The binder, an antibody Fv, covered two adjoining surfaces of the bacterial cation tolerance protein CutA. Its heavy chain lay against strands bearing aromatic and charged side chains, its light chain lay against helices, and both reached a loop between them.

Target sequence: MVALTTLGDPAQARQLVQRLVDQRLIACGTILPGAASVYRWQGKVREEAEVVVLLKTPMARWDALKAAVEAHHPYQVPELLALPVVAGLERYLDWVSSETS

Starting design: VH: QVQLVQSGAEVKKPGASVKVSCKAFGYTFTKRLIHWVRQAPGQGLEWVGWIDPDDGETNYAQKFQGRVTMTRDTSISTAYMELSRLRSDDTAVYYCARSHGRSIRNIYLDYWGQGTMVTVSS VL: DIQMTQSPSSVSASVGDRVTIACRASQSVSRMLNWYQQRPGKAPQLLIYAKGWLQSGVPSRFSGSGSGTDFTLTINSLQPEDFATYYCQQSDELPLTFGGGTKLEIK

Computed backbone of the complex, before any changes:
């Protein structure tokens, strides 16, 4: 799967991704700077610069990944969405499984 | 480069009012909250409230409700805290401090002004 | 209001020591716990936010841990500049509330 999360800046993103890789909860975290998020919070529309992070890990690691993000993500309400991977190159998928075991 | 610069020390008598200023530099003033926090001599930190410079909305600790007024002037990137009906136990250093705006993120006070000593004595 | 209790109120330690400071909230604050350092005569400075996230420029010898009601600040290998007062602060709900402080003194 690819799990999607967001953070406030690239330094936060690197710190979270490093932690998750070190714990073998993800094989890879891809950090995409330059995003803007528009949303309603407590009755007010907000626009904020954000960093999008794509986390690559098997579906079997979801519960552990969720627990780690819930424990460590700096937001009051963290974004964490699981996107199922319907197909991928087998050597890459094998590598993802091997780095998360 | 982010900096909050406060007005100078003040000496007041009981029953008077004081207005402390906090000028912001190095960021978009309307996108962040300004909090006010005080510290009595030799004591810990006490939150007074915040102002959202975007729309002027405020939130005050109940202890100060009715005595504190927070305002801002966005044209000069300056926040103000006015405390009325001063008592001797209002003697403290008053800090302004910045957080991210009202949002899904955590509130933390990432930059602080230098503090303004307010002394209330008869 | 959420009451924050710090312990100890003061601690004496030597350069190179490891020090831990405890903070307890009167109710769960989840991860919404921040730490500030205040050197004598200076404004507080943000040290750690959201339990364990180091503010930019803060040395890696500082770390935060815990969750819910019980939190710990750890300083590994104390340096001369670390002798200061440390405050925890919850941001789970308003009013924001601070611990009473822990003064770290040179032994």
């Amino acid at each position: 799967m690819v799990a999607l999360t967001t953070l406030g800046d690239p330094a936060q993103a690197r710190q979270l991704v490093q932690r998750l890789v070190d714990q073998r909860l993800i094989a890879c975290g891809t950090i995409l700077p330059g995003a803007a998020s528009v949303y309603r919070w407590q009755g007010k529309v907000r626009e904020e610069a954000e960093v999008v992070v794509l986390l690559k890990t098997p579906m079997a690691r979801w519960d552990a990944l969720k627990a780690a993000v819930e424990a460590h993500h700096p937001y009051q309400v963290p974004e964490l969405l699981a996107l199922p991977v319907v197909a991928g190159l087998e050597r890459y998928l094998d590598w993802v499984s091997s780095e998360t075991s | 480069q982010v900096q909050l610069v406060q007005s100078g020390a003040e000496v007041k008598k009981p029953g008077a009012s004081v207005k402390v200023s906090c000028k912001a530099f190095g960021y978009t003033f309307t996108k962040r909250l300004i909090h006010w926090v005080r510290q009595a001599p030799g004591q810990g930190l006490e939150w007074v409230g915040w102002i959202d410079p975007d729309d002027g909305e405020t939130n005050y600790a109940q202890k100060f409700q009715g005595r504190v007024t927070m305002t801002r002037d966005t044209s000069i990137s300056t926040a103000y805290m006015e405390l009325s009906r001063l008592r001797s136990d209002d003697t403290a250093v008053y800090y302004c401090a910045r957080s991210h705006g009202r949002s899904i993120r955590n509130i933390y006070l990432d930059y602080w002004g230098q503090g303004t000593m307010v002394t209330v004595s008869s | 209001d959420i009451q924050m209790t710090q312990s100890p109120s003061s601690v004496s330690a030597s350069v190179g020591d490891r020090v831990t400071i405890a903070c307890r909230a009167s109710q769960s604050v989840s991860r919404m716990l921040n730490w500030y350092q205040q050197r004598p005569g200076k404004a507080p400075q943000l040290l750690i936010y959201a339990k364990g996230w180091l503010q930019s420029g803060v040395p890696s010898r500082f770390s935060g841990s815990g969750s819910g009601t019980d939190f710990t600040l750890t300083i590994n290998s104390l340096q001369p500049e670390d002798f200061a007062t440390y405050y925890c602060q919850q941001s789970d709900e308003l009013p924001l509330t601070f611990g009473g402080g822990t003064k770290l003194e040179i032994k």

All structures and effects came from computation, and none was measured experimentally. Numbering is sequential along each chain. Binder residues are marked heavy or light, and unmarked residues belong to the target.

## Step 1

Light R31N/W53H was predicted to weaken binding. Light R31 had hydrogen-bonded to the backbone of E70, H73 and Y75, while light W53 rested against Q12, Q15, L16, H72 and P74. Smaller side chains may not span this patch, but the variant could not be placed reliably.

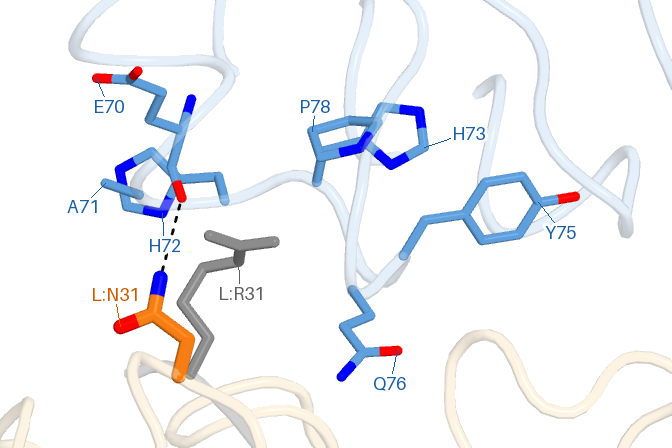
Light R31N is shown near E70, H73 and Y75, with the old side chain gray, the new one orange and target residues blue. Throughout, dashed lines are the polar contacts of just the one model drawn; a bond that most other predictions lack is treated as absent in the text.

## Step 2

With heavy I104R, computed binding went up sharply. The arginine kept the isoleucine's packing against Y39, W41, Y75 and V77, adding a salt bridge to E50 and hydrogen bonds to the V77 backbone. Its long stem and charged tip probably suited an aromatic site bordered by an acid. The swap was carried forward.

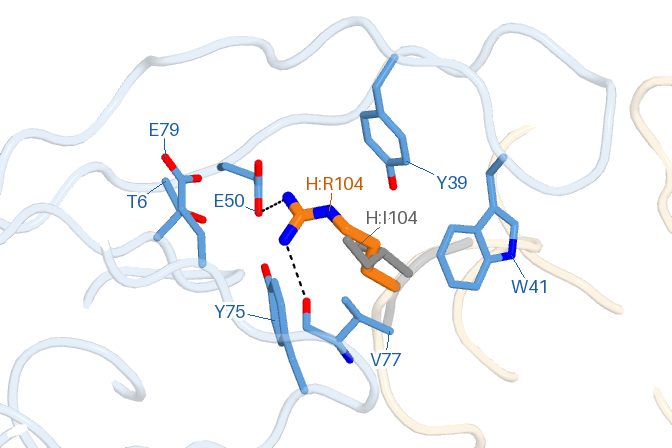
Heavy I104R is shown among Y39, W41, E50 and V77.

## Step 3

Heavy R102S left predicted affinity about level and was not kept. Serine removed a positive charge near K44 and preserved the backbone hydrogen bond to R46, suggesting that the arginine side chain contributed little on balance.

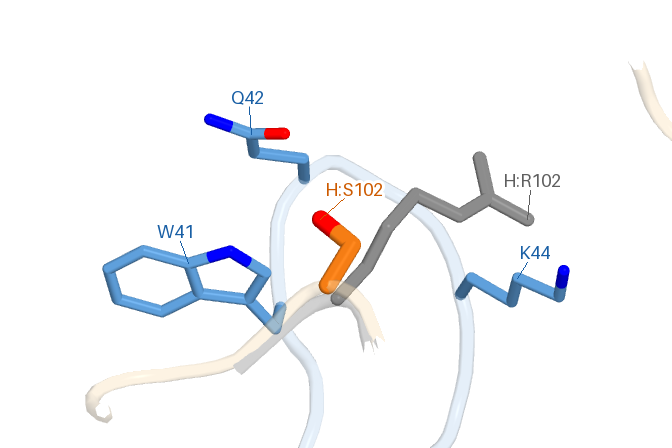
Heavy R102S is shown beside W41, Q42 and K44.

## Step 4

The modelled interface deteriorated with heavy G101N/R102K/R105N. Heavy N101 only grazed R46, and heavy K102 stayed close to the like-charged K44 while losing the bond to R46. Heavy N105 still met Y75 but lacked the arginine's links to E48 and A49. These uncompensated losses may together explain the decline.

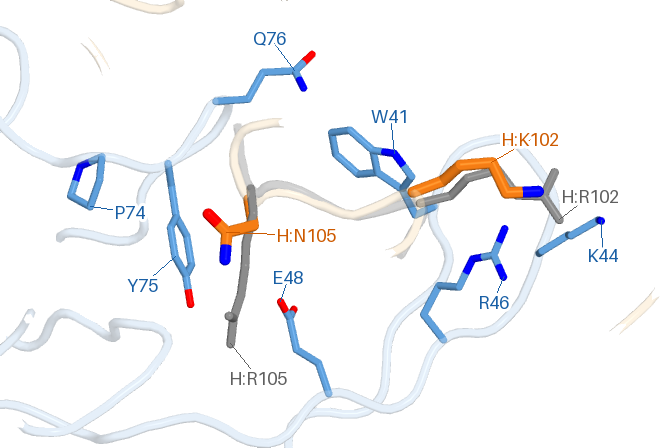
Heavy R102K/R105N is shown with K44, R46, E48 and Y75.

## Step 5

Computed binding hardly moved with heavy L33Y, which was set aside. The leucine had made no stable contact, and the larger tyrosine merely brushed K44 and R46.

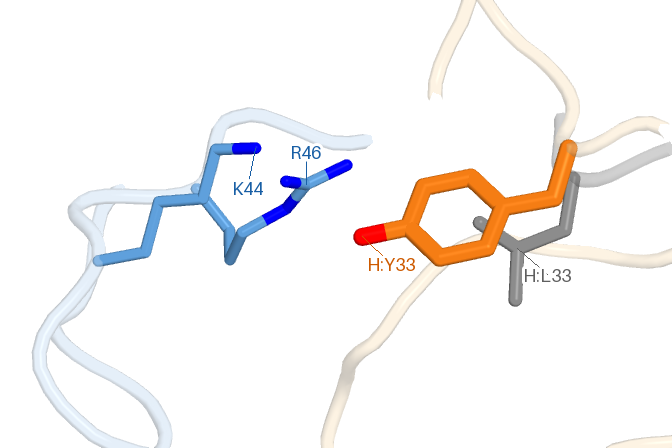
Heavy L33Y is shown near K44 and R46.

## Step 6

Predicted affinity fell steeply with light M32W/Y49I. The tryptophan extended packing from Q76 to P74 and Y75, but the isoleucine gave up the tyrosine's hydrogen bond to Q12. Light A50 also lost P74, and light K51 lost A71, so the pair may have unsettled its neighbours.

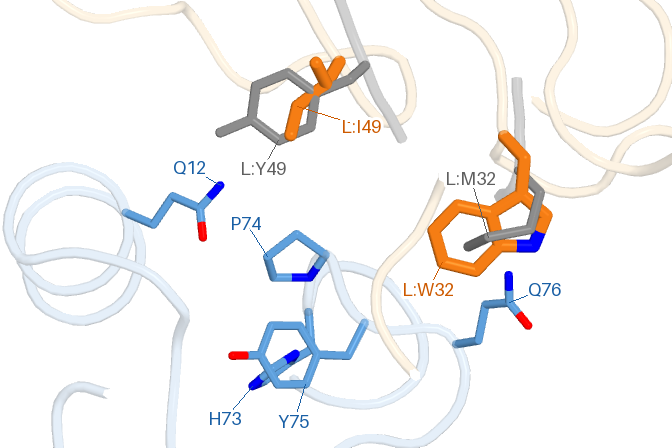
Light M32W/Y49I is shown with Q12, P74, Y75 and Q76.

## Step 7

Heavy R102H made little difference to computed binding and was not retained. Histidine lay against W41 and Q42 and hydrogen-bonded to Q42, while the bond to R46 and the like-charge approach to K44 disappeared, apparently an even exchange.

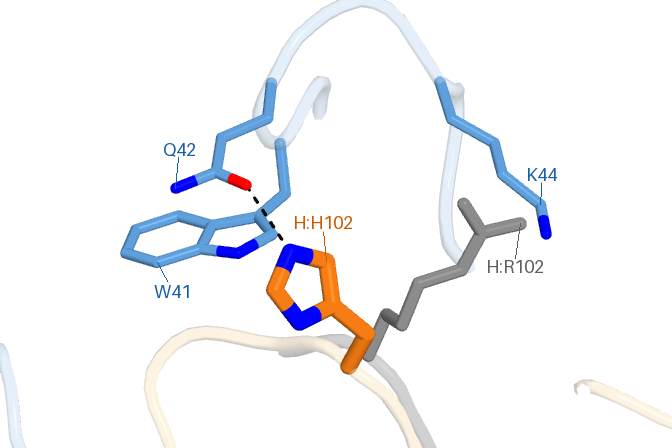
Heavy R102H is shown beside W41, Q42 and K44.

## Step 8

Light M32N was predicted to diminish binding greatly. Methionine had packed against Q76, which the shorter, polar asparagine scarcely reached. That packing probably mattered, since new hydrogen bonds from heavy R105 and heavy N106 to the same loop did not compensate.

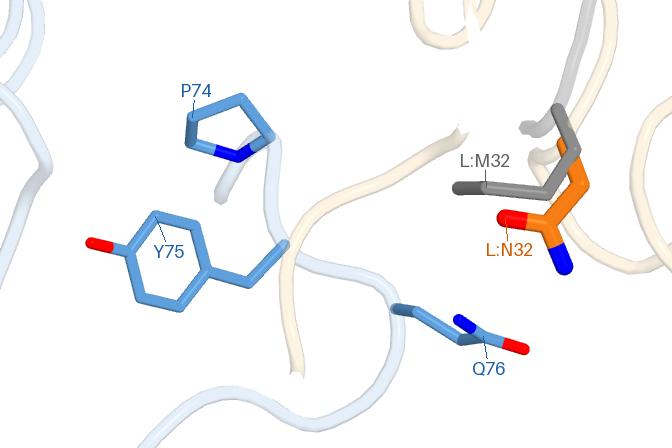
Light M32N is shown next to P74, Y75 and Q76.

## Step 9

Computed binding went down sharply with heavy D52N/R105N. The swaps removed the charges that had paired heavy D52 with K44 and heavy R105 with E48. This is a plausible cause, although no dependable model of the complex emerged.

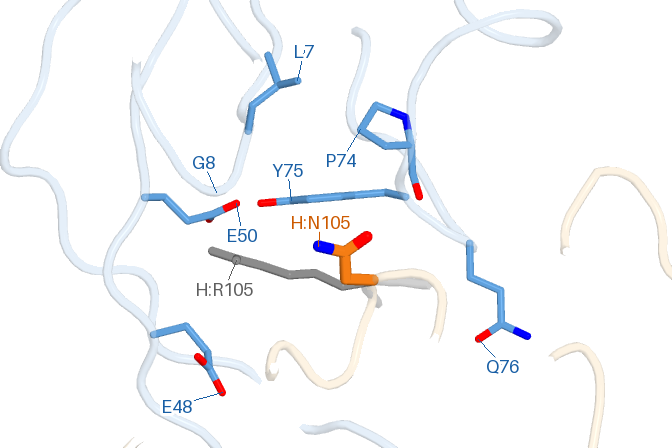
Heavy R105N is shown near E48, Y75 and Q76.

## Step 10

With heavy R105M/N106F, the modelled interface deteriorated badly. Methionine retained Y75 and gained a backbone bond to Q76 but lost E48 and A49, while phenylalanine, like the asparagine before it, only skirted the target loop. Heavy R104 also lost its hold on V77, suggesting a disturbance along CDR-H3.

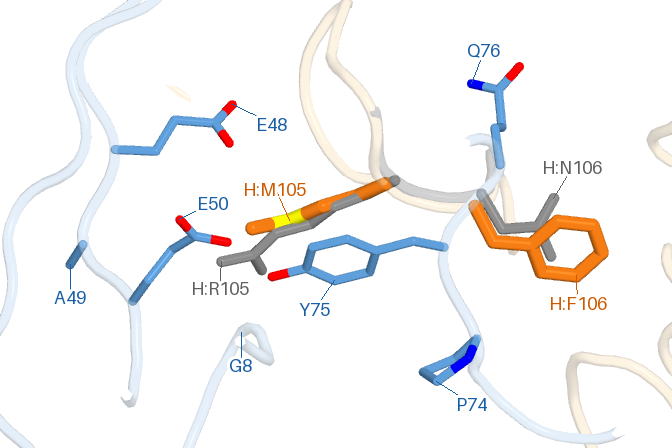
Heavy R105M/N106F is shown with E48, A49, Y75 and Q76.

## Step 11

Heavy D52E/N106R/Y108W was predicted to weaken binding substantially. Heavy D52 had formed a salt bridge with K44, whereas the other two positions had been marginal. All three side chains grew, but the variant's placement was too uncertain for contacts to explain the result.

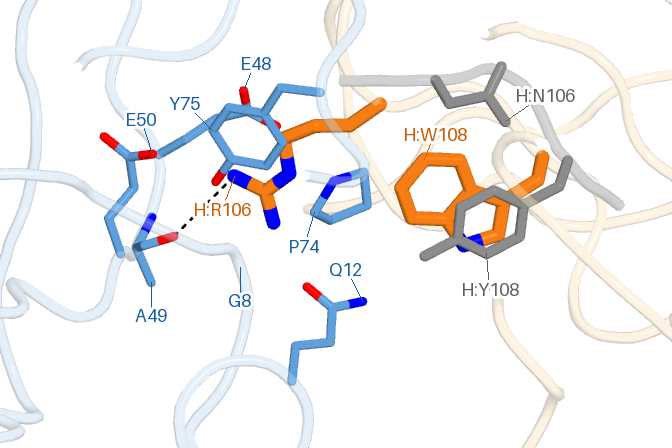
Heavy N106R/Y108W is shown near Q12, P74 and Y75.

## Step 12

Predicted affinity rose with heavy R102S and light R31K/G52E. Where glycine had made no lasting contact, light E52 formed a salt bridge with R19 and a hydrogen bond with H72. Light K31 preserved the bonds to the E70, H73 and Y75 backbone, and heavy S102 bonded to W41 and Q42 instead of R46. The new charge pair plausibly helped, though it was not tested alone. This became the best design so far.

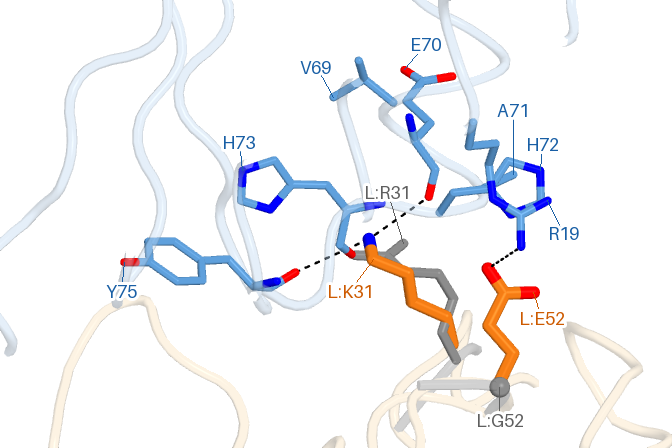
Light R31K/G52E is shown with R19, E70, H72 and H73.

## Step 13

Heavy D55E left computed binding essentially unchanged and was not adopted. The longer acid lost the salt bridge to K44, perhaps at little cost because heavy D52 and heavy E57 also engaged that lysine.

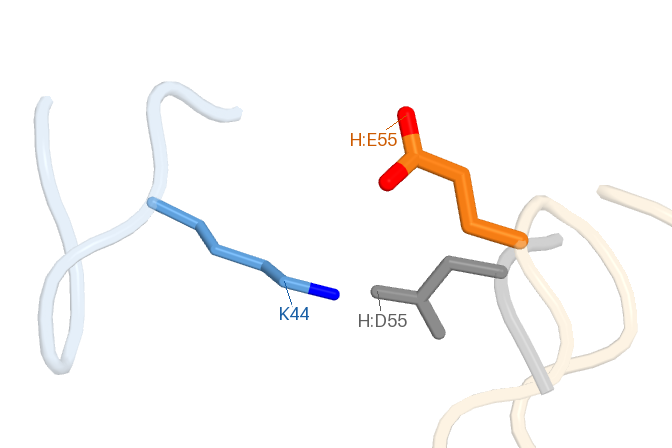
Heavy D55E is shown beside K44.

## Step 14

Heavy G101F/S102Y with light E52R was predicted to diminish binding. Heavy F101 gained packing against R46 and E48, while heavy Y102 lost the bond to Q42. Light R52 still bonded to H72 but put a positive charge beside R19 in place of the salt bridge, a repulsion that may have contributed.

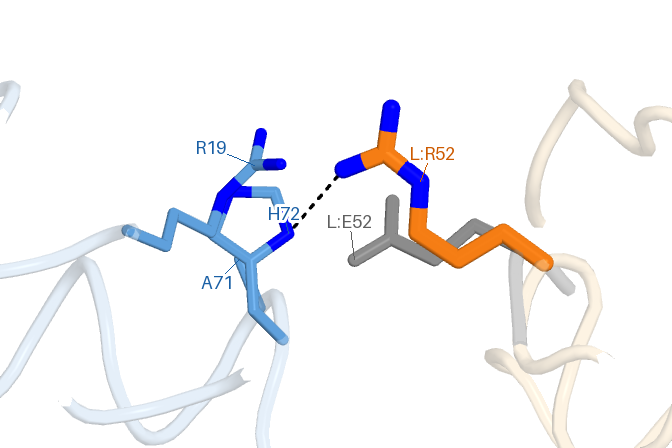
Light E52R is shown near R19, A71 and H72.

## Step 15

Predicted affinity held steady with heavy S102W, and serine stayed. Tryptophan kept the same hydrogen-bond partners, W41 (through the binder's backbone) and Q42, so its extra bulk apparently added little.

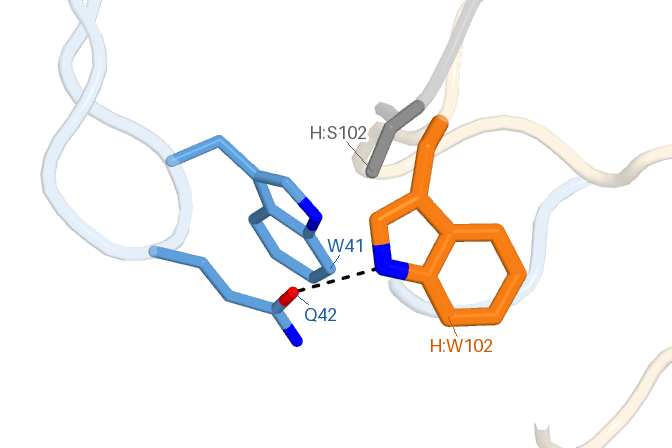
Heavy S102W is shown beside W41 and Q42.

## Step 16

The modelled interface improved with heavy G101W/R105I. Unlike glycine, heavy W101 lay against Y39, W41 and R46 and hydrogen-bonded to E48. Heavy I105 gave up the links to E48 and A49 but kept Y75 and paired its backbone with that of Q76. Heavy H100 also bonded to E48, and heavy D54 formed a salt bridge with R46. The added packing and new partners for E48 may explain why the arginine was dispensable here. Both swaps entered the best design so far.

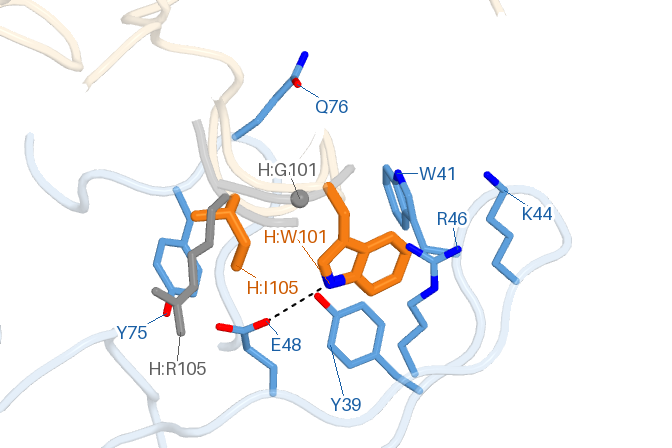
Heavy G101W/R105I is shown among Y39, W41, R46, E48 and Y75.

## Step 17

Computed binding went down with heavy T30D/R32H/R104E. Heavy position 30 remained peripheral, while heavy H32 lost the arginine's salt bridge to E48. Heavy E104 kept the backbone pairing with Q76 and V77 but lost Y39 and the salt bridge to E50. Removing positive charge opposite these acids probably accounted for the decline.

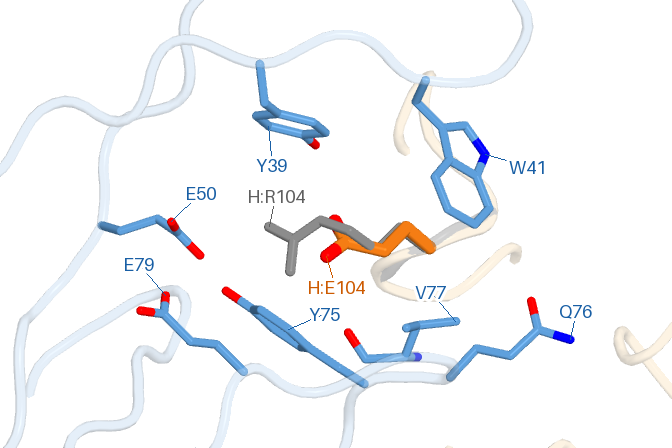
Heavy R104E is shown among Y39, W41, E50 and V77.

## The best design overall

The design from step 16 ranked highest, with predicted affinity far above that of the start. It carried heavy G101W/R102S/I104R/R105I and light R31K/G52E.

Final design: VH: QVQLVQSGAEVKKPGASVKVSCKAFGYTFTKRLIHWVRQAPGQGLEWVGWIDPDDGETNYAQKFQGRVTMTRDTSISTAYMELSRLRSDDTAVYYCARSHWSSRINIYLDYWGQGTMVTVSS VL: DIQMTQSPSSVSASVGDRVTIACRASQSVSKMLNWYQQRPGKAPQLLIYAKEWLQSGVPSRFSGSGSGTDFTLTINSLQPEDFATYYCQQSDELPLTFGGGTKLEIK

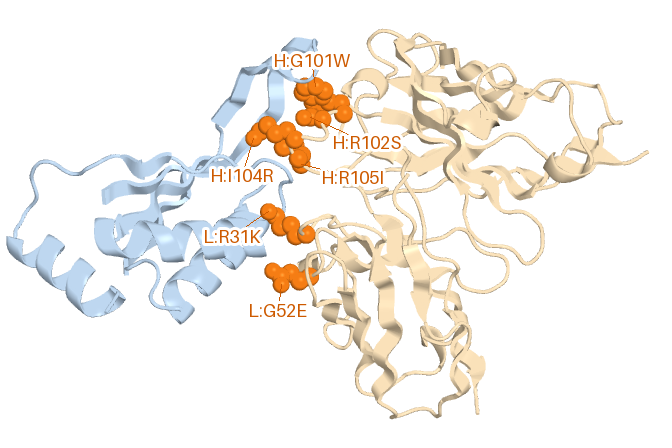
The final complex is shown with the target pale blue, the binder pale orange and the side chains that differ from the start as orange spheres.

## What the predictions favored

On the strands, the predictions most clearly favored arginine at heavy 104, lying along Y39 and W41 and reaching E50. Tryptophan at heavy 101 and isoleucine at heavy 105 were favored as a pair. Acidic CDR-H2 residues faced K44 and R46, and heavy 102 tolerated both small and large side chains.

On the helices and loop, the favored design placed methionine at light 32 against Q76 and an acid at light 52 opposite R19. It kept a long basic side chain at light 31 and aromatic rings at light 49 and 53. Of these light-chain positions, only 32 was tested alone.

The predictions argued against a short polar residue at light 32. Less directly, they also argued against like charges opposite R19 or E50, and against removing a partner of E48 without supplying another.